# Substitutions in a minibinder against BlaI

The target is the regulatory protein BlaI from Phycisphaerae, a member of a family of DNA-binding repressors. The site is a largely helical surface with adjoining loops and a strand, and the binder is an 80-residue miniprotein that meets it mainly through its second and third helices. All structures and binding outcomes here come from computation, and none has been measured.

Target sequence: MPRKQSQKENSRPSELELQVLSVLWDKGPASVRDVMNSLPDGKQRAYTSVLSVMQVMEKKRLLTHTRQGNTHIYKPTKPRRAVVDPLMKRLASNIFNGSKVSMVQSLLGSEKLTDAELAKLEQLIESKKK

Starting binder sequence: QMSIAELKAQVLKAIEGFQPNMRNAYEFALEEIFDYAKQGDKKSLREFLEFMKADSKVNDPKERKVARILIRLLEKLLAQ

In silico complex, binder last:
Amino acid sequence: MPRKQSQKENSRPSELELQVLSVLWDKGPASVRDVMNSLPDGKQRAYTSVLSVMQVMEKKRLLTHTRQGNTHIYKPTKPRRAVVDPLMKRLASNIFNGSKVSMVQSLLGSEKLTDAELAKLEQLIESKKK
Amino acid sequence: QMSIAELKAQVLKAIEGFQPNMRNAYEFALEEIFDYAKQGDKKSLREFLEFMKADSKVNDPKERKVARILIRLLEKLLAQ
């Protein structure tokens, strides 16, 4: 009889599940149709495929819904930080040997910052010194 | 000339090979469609019809097939 070996570590959301959450965090509660039209990767998907993923997310307690007329309106059960922070910790531990600096270096090596983004990062670094 | 009941049965047969979460999603979609029809909610039926027309053009041939059956079902429900 299999044990619940992976249940202590919440299964990480799939790429599509993260995109669904991102849409809902950014745009607020929405129907399956609204989520489909806002998915950031732009990939063509069937309505029922997105519905299926969102129903699985509800079983995982990542989403809940209410009914407005005949339409289900979904919203996240958790704020963005509650989902993202464990993922960031796992990346740091599993790939960057616990080094937050190495993670930041990897991110900065793959992307160029605007002057505004650089100014924000400088402010964040200064705030940490106090 | 297929009846509404025969078209529903065709959908259920066409999804038998799908993974369980996909079967559940289609069964739920069928329930929504028949609820809209029972309530006379033709606006919602037309919205679903547009979804299925788009789905009939996606890359997965099994999903395209089910979408085409659902288009026929929705058109028949809208005509009554």

At the start, binder helix 2 lies along target Thr48, Leu51, Ser52 and Val56 and reaches target Asn70 and His72. Binder helix 3 covers target Arg33, Ala46 and Tyr47. Every substitution is in the binder, and each variant is built on and compared with the best design so far.

## Gln39→Ser

With Gln39→Ser, predicted affinity increases. Gln39, in helix 2, only grazes target Asn70, whereas serine forms a hydrogen bond with it. The short side chain probably holds its polar group at a better distance from this loop, with less flexibility to lose. Ser39 is carried forward.

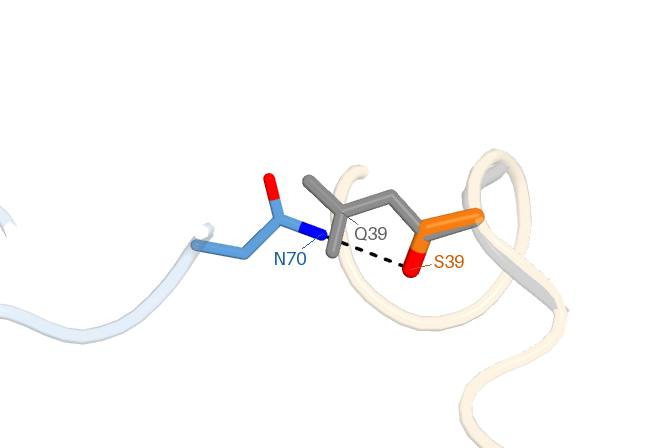
Gln39→Ser beside target Asn70, with the old binder superposed on the new pose, the old side chain in gray, the new one in orange and target residues in blue. In every panel, a dashed line is a polar contact in that particular model; some don't hold up in repeat predictions, and the text doesn't count them.

## Glu63→Ser

Glu63→Ser leaves the modelled interaction about as strong as before. Glu63, in helix 4, brushes target Ala46 and Ser49, and serine brushes only Ala46. Neither appears to contribute much, and Glu63 stays.

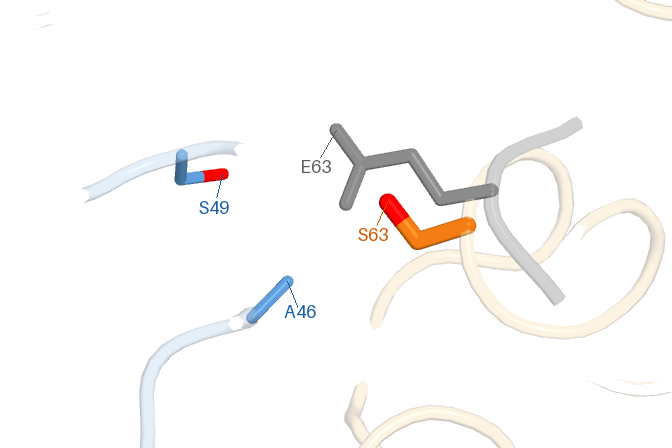
Glu63→Ser with target Ala46 and Ser49.

## Phe51→Trp

The Phe51→Trp variant is expected to be a weaker binder. Phe51, in helix 3, rests against target Arg33, Met36 and Tyr47. Tryptophan keeps Arg33 and Met36 but trades Tyr47 for Asn37. Binder Asn21 gains a hydrogen bond to target Ser52, while binder Tyr36 loses one to target Thr71. The larger ring may fit poorly enough to forfeit useful aromatic packing.

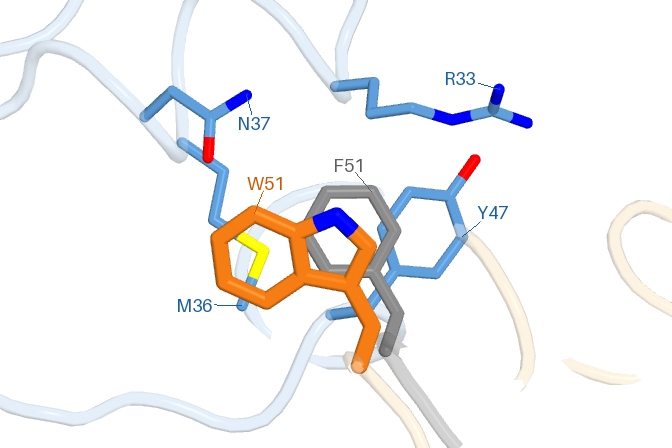
Phe51→Trp among target Arg33, Met36, Asn37 and Tyr47.

## Phe28→Trp/Glu47→Asp

The modelled interaction gets weaker with Phe28→Trp/Glu47→Asp. In helix 2, Phe28 lies against target Leu51 and His72, whereas tryptophan leaves Leu51 for His65. In helix 3, Asp47 keeps the salt bridge to target Arg33 but lacks the longer glutamate's packing against it. Other contacts rearrange, and binder Tyr36 and Ser39 lose their hold on target Asn70. Either substitution could be responsible.

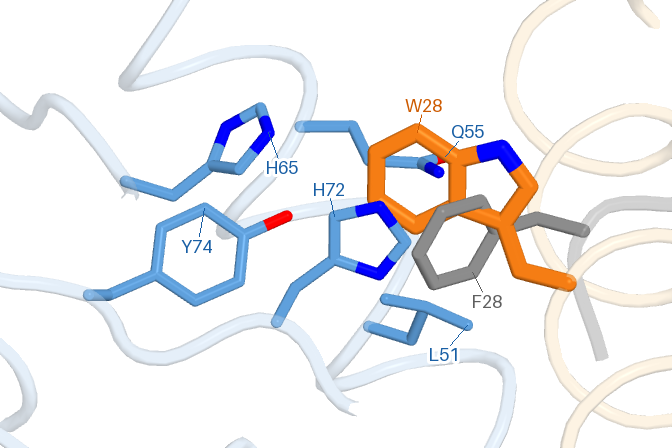
Phe28→Trp with target Leu51, Gln55, His65, His72 and Tyr74.

## Asn21→His/Ala25→Gln

Asn21→His/Ala25→Gln sharply decreases predicted affinity, and the binder can no longer be placed reliably. Before the change, Asn21 touches target Val56 and Ala25 fits against target Leu51 and Ser52. Both replacements are larger, so they may crowd a stretch where helix 2 runs close to the target.

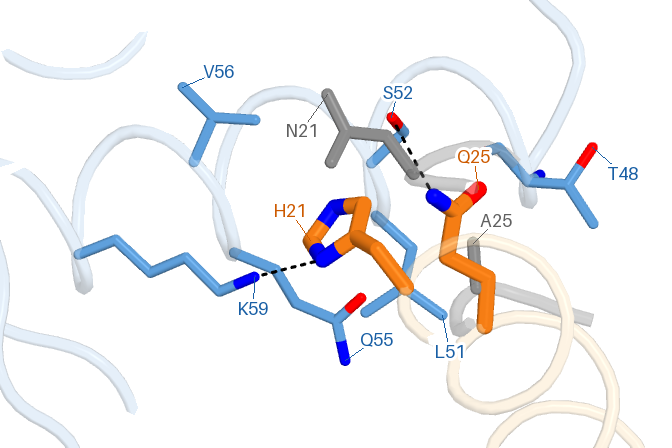
Asn21→His/Ala25→Gln with target Thr48, Leu51, Ser52, Gln55, Val56 and Lys59.

## Ala25→Tyr/Met52→Glu

Ala25→Tyr/Met52→Glu is expected to give a much weaker binder, with no dependable docked structure. Tyrosine puts a large ring where a methyl group met target Leu51 and Ser52. Glutamate puts a charge where binder Met52, in helix 3, lay against target Tyr47. Crowding and the cost of burying a charge are both plausible causes.

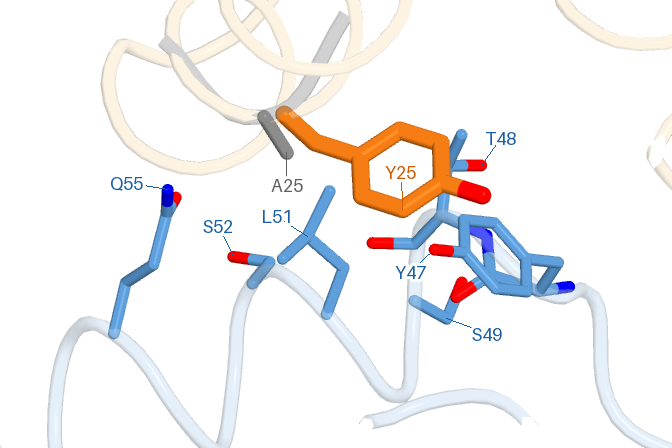
Ala25→Tyr, superposed on the earlier design's pose, with target Tyr47, Thr48, Ser49, Leu51, Ser52 and Gln55.

## Glu47→Ala/Asp55→Asn

Predicted affinity decreases with Glu47→Ala/Asp55→Asn, and the binding geometry becomes uncertain. Both substitutions remove a negative charge from helix 3. Alanine cannot reproduce the salt bridge from Glu47 to target Arg33. Asp55 touches target Ala46 and hydrogen-bonds to the backbone of target Tyr47, where a neutral amide may be a poorer partner.

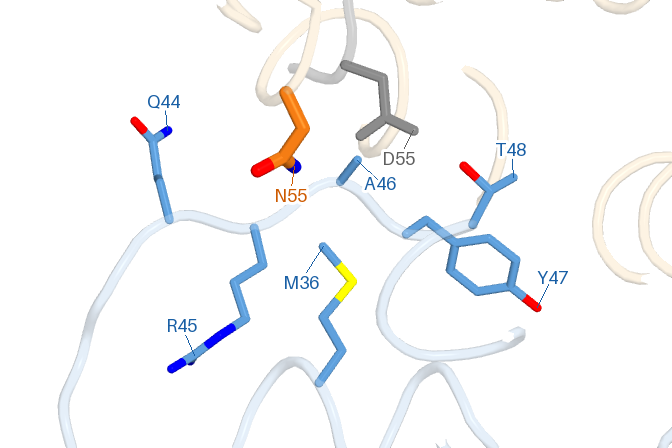
Asp55→Asn, superposed on the earlier design's pose, with target Met36, Gln44, Arg45, Ala46, Tyr47 and Thr48.

## Asp35→Tyr

Asp35→Tyr makes the modelled interaction much weaker and leaves the binder's position unresolved. Asp35, in helix 2, forms a salt bridge with target Arg67, and it meets target Asn70 through packing and a backbone hydrogen bond. Tyrosine removes the charge and adds a bulky ring, which may not fit so near the target loop.

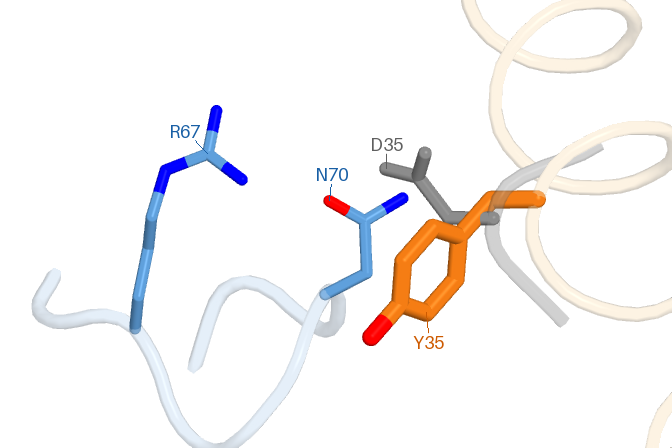
Asp35→Tyr with target Arg67 and Asn70.

## Met22→Gln/Ser39→Leu

The variant carrying Met22→Gln/Ser39→Leu is expected to bind more weakly, and its placement is unreliable. Met22, in helix 2, covers target Thr48 and Ser49, a role that polar glutamine may fill less well. Leucine cannot supply the side-chain hydrogen bond from Ser39 to target Asn70. The two effects cannot be separated.

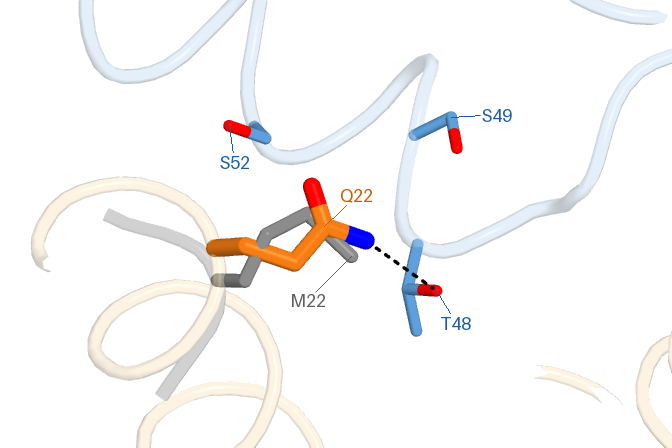
Met22→Gln with target Thr48, Ser49 and Ser52.

## Phe28→Tyr/Tyr36→Phe

With Phe28→Tyr/Tyr36→Phe, predicted affinity decreases, and no trustworthy arrangement of the complex emerges. A hydroxyl is added to the ring that meets target Leu51 and His72. Another is removed from binder Tyr36, in helix 2, which hydrogen-bonds to target Arg33 and Thr71 and leans on target Asn70. The new hydroxyl may lack a partner, while the old one had polar partners in reach.

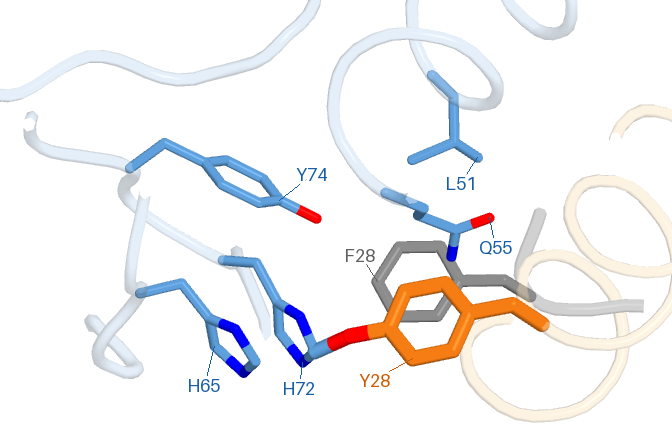
Phe28→Tyr with target Leu51, Gln55, His65, His72 and Tyr74.

## Tyr26→Leu/Met52→Trp

The modelled interaction gets far weaker with Tyr26→Leu/Met52→Trp, and the binder has no well-defined position. Tyr26, in helix 2, both packs against and hydrogen-bonds to target Thr48, but a leucine side chain can only pack. Rigid tryptophan may also be too large for the space that Met52 fills beside target Tyr47.

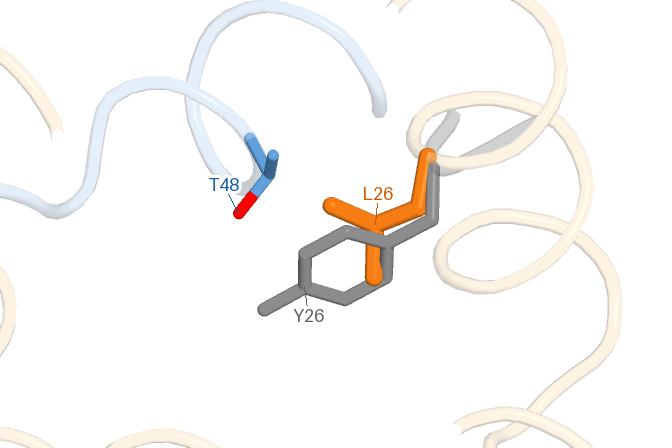
Tyr26→Leu, superposed on the earlier design's pose, with target Thr48.

## Asp35→Gly/Glu63→Ile

Asp35→Gly/Glu63→Ile produces a large increase in predicted affinity. Gly35 gives up the salt bridge to target Arg67 and the packing against target Asn70, yet keeps the backbone hydrogen bond to Asn70. Ile63 packs against target Ala46, which glutamate only grazed. Binder Glu32 gains a hydrogen bond to the backbone of target His72, and binder Tyr36 and Phe48 settle against target Thr71 and Arg33, respectively. Binder Asn21 eases away from target Val56.

The salt bridge is evidently dispensable in this combination, which suggests that bulk was the problem with Tyr35. Glycine may let helix 2 seat more closely, and isoleucine offers a nonpolar partner to a methyl group. Neither is tested alone, and both are carried forward.

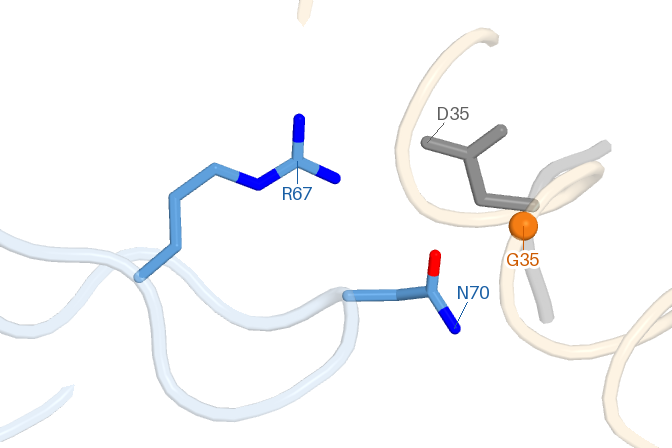
Asp35→Gly with target Arg67 and Asn70.

## Ser39→Asn/Phe51→Tyr

Ser39→Asn/Phe51→Tyr weakens the modelled interaction. Asn39 still hydrogen-bonds to target Asn70, and Tyr51 keeps target Arg33 and Tyr47 but loses Met36. Binder Asn21 gains contacts with target Ser52 and Val56. However, hydrogen bonds disappear between binder Glu32, Gly35 and Tyr36 and target His72, Asn70 and Arg33, respectively. Either enlarged side chain may disturb the seating of helix 2.

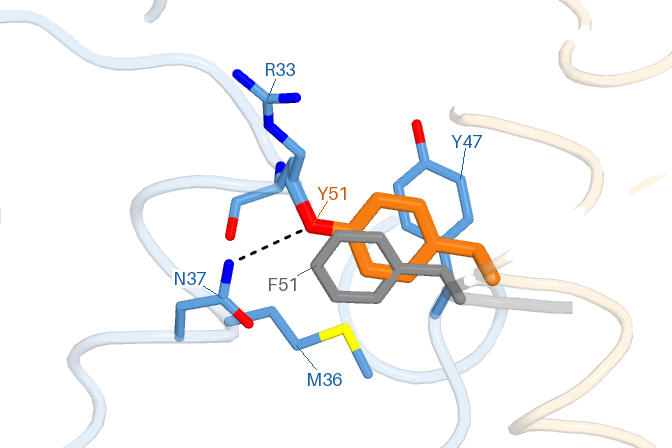
Phe51→Tyr among target Arg33, Met36, Asn37 and Tyr47.

## Tyr26→His

Predicted affinity is essentially unchanged by Tyr26→His. Histidine preserves both the packing and the hydrogen bond at target Thr48, suggesting that either polar ring serves. Binder Glu32 gains a hydrogen bond to target Tyr47, while binder Ile63 loses its packing against target Ala46. The best design so far keeps Tyr26.

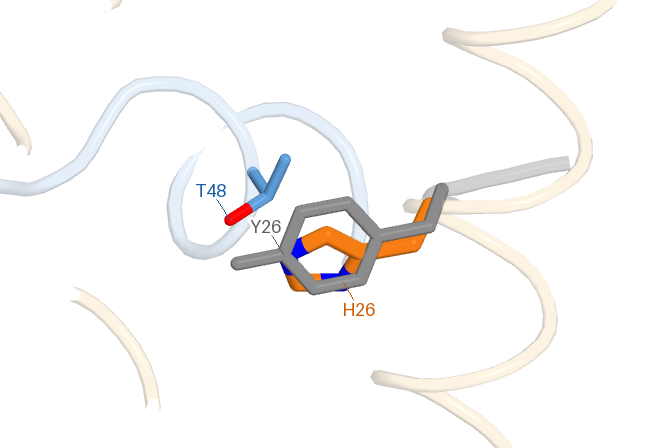
Tyr26→His beside target Thr48.

## Asn21→Gln/Asp55→Phe

The Asn21→Gln/Asp55→Phe variant is expected to be a far weaker binder, and it docks differently. Asn21 lightly touched target Ser52, Gln55 and Val56, whereas Gln21 grazes target Ser106. Binder Asp55 packed against target Ala46 and Tyr47 and bonded to the latter's backbone. Phe55 instead lies among target Met103, Val104, Leu107 and Leu124. Exchanging a polar anchor for a hydrophobic ring may favor this other patch, although the substitutions are not separated.

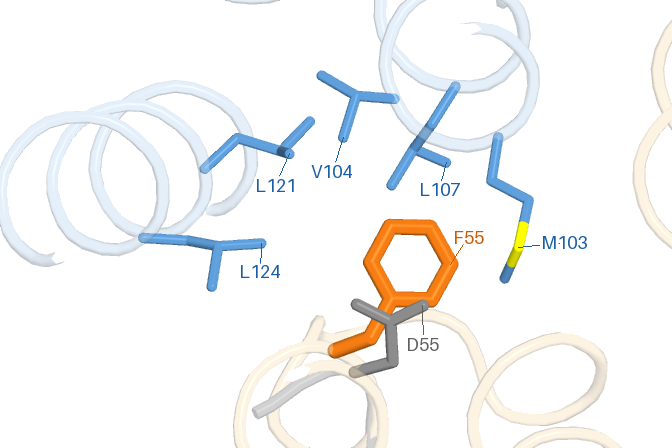
Asp55→Phe, with the old binder superposed on the new pose, among target Met103, Val104, Leu107, Leu121 and Leu124.

## Glu31→Lys/Glu32→Gly

Glu31→Lys/Glu32→Gly decreases predicted affinity. Position 31, in helix 2, makes no persistent target contact as either residue. Glu32 packs against target His72 and hydrogen-bonds to it, including its backbone, and glycine loses all of this. Binder Tyr36 and Phe48 also lose contacts with target Arg33, though binder Asn21 regains target Val56. The contacts point toward position 32, but the charge reversal at 31 may contribute.

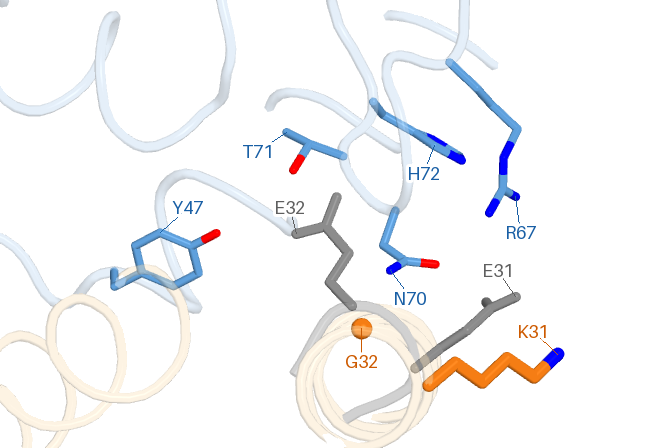
Glu31→Lys/Glu32→Gly with target Tyr47, Arg67, Asn70, Thr71 and His72.

## Phe18→Met

With Phe18→Met, the modelled interaction stays about the same. This loop position has no lasting contact with the target before or after, which fits the outcome. Phe18 is retained.

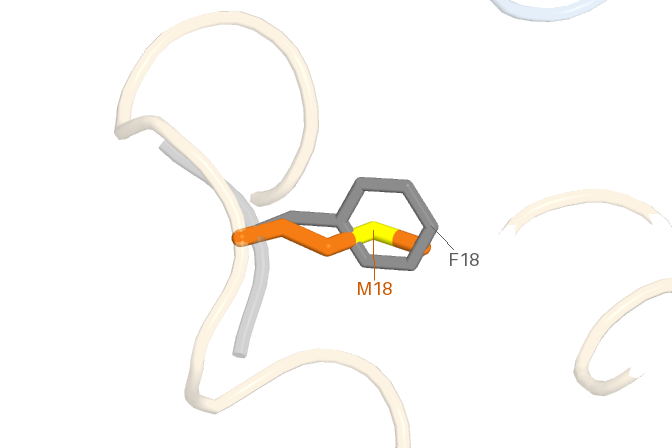
Phe18→Met, with no target residue near enough to be drawn.

## Tyr26→His/Phe48→Leu

Tyr26→His/Phe48→Leu is expected to yield a stronger binder. His26 maintains the contacts with target Thr48, and Leu48, in helix 3, packs against target Arg33 and Tyr47 as phenylalanine did. Binder Asn21 gains packing against target Val56 and a backbone hydrogen bond to target Ser52. Binder Glu32 switches its hydrogen bonding from target His72 to Tyr47, and binder Tyr36 loses its packing against target Thr71.

Because His26 alone made little difference, the gain probably comes from Leu48 or from the pairing. A smaller side chain may ease the fit, but the contacts do not establish why. Both substitutions are kept.

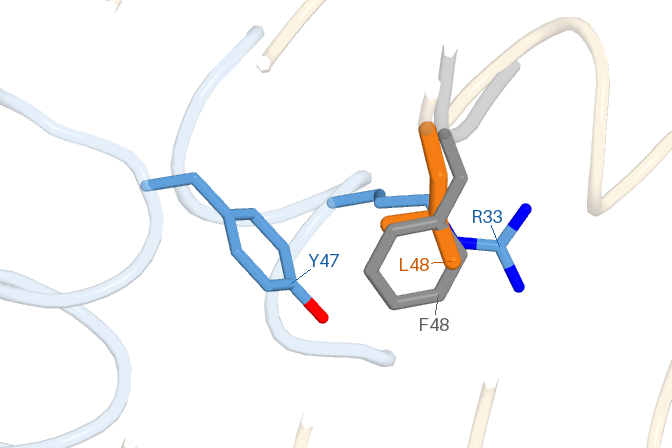
Phe48→Leu with target Arg33 and Tyr47.

## The final design

The best design overall carries Tyr26→His/Asp35→Gly/Gln39→Ser/Phe48→Leu/Glu63→Ile. Its predicted affinity is much higher than that of the starting binder, and its interface is modelled with confidence.

Final binder sequence: QMSIAELKAQVLKAIEGFQPNMRNAHEFALEEIFGYAKSGDKKSLRELLEFMKADSKVNDPKIRKVARILIRLLEKLLAQ

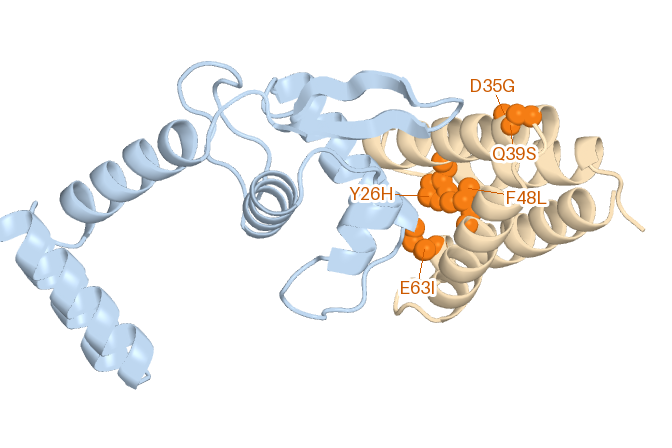
The final complex, with the target in pale blue, the binder in pale orange and side chains that differ from the start as orange spheres.

## What the target wants from a binder

Around target Arg33, Met36 and Tyr47, the predictions favor moderately sized hydrophobic side chains from the binder: Leu48, Phe51 and Met52. Polar contacts border this patch. Binder Ser44 and Glu47 engage target Arg33, while binder Glu32 and Asp55 hydrogen-bond to target Tyr47.

Along the target helix from Thr48 to Val56, the favored binder residues are compact Asn21 and Ala25, nonpolar Met22 and Phe28, and a hydrogen-bonding ring, histidine or tyrosine, at 26. Near target Asn70, they are small Gly35 and Ser39, with Tyr36 linking target Arg33 and Thr71. Binder Ile63 arrives alongside Gly35 but is not among the final contacts, so its role is uncertain.

The predictions argue against a bulky side chain at binder position 35 and tryptophan at 51. With less certainty, because the changes came in pairs, they also disfavor enlarging positions 21, 25 and 28, placing a charge or a large ring at 52, and removing the acids at 32, 47 and 55 or the hydroxyl at 36.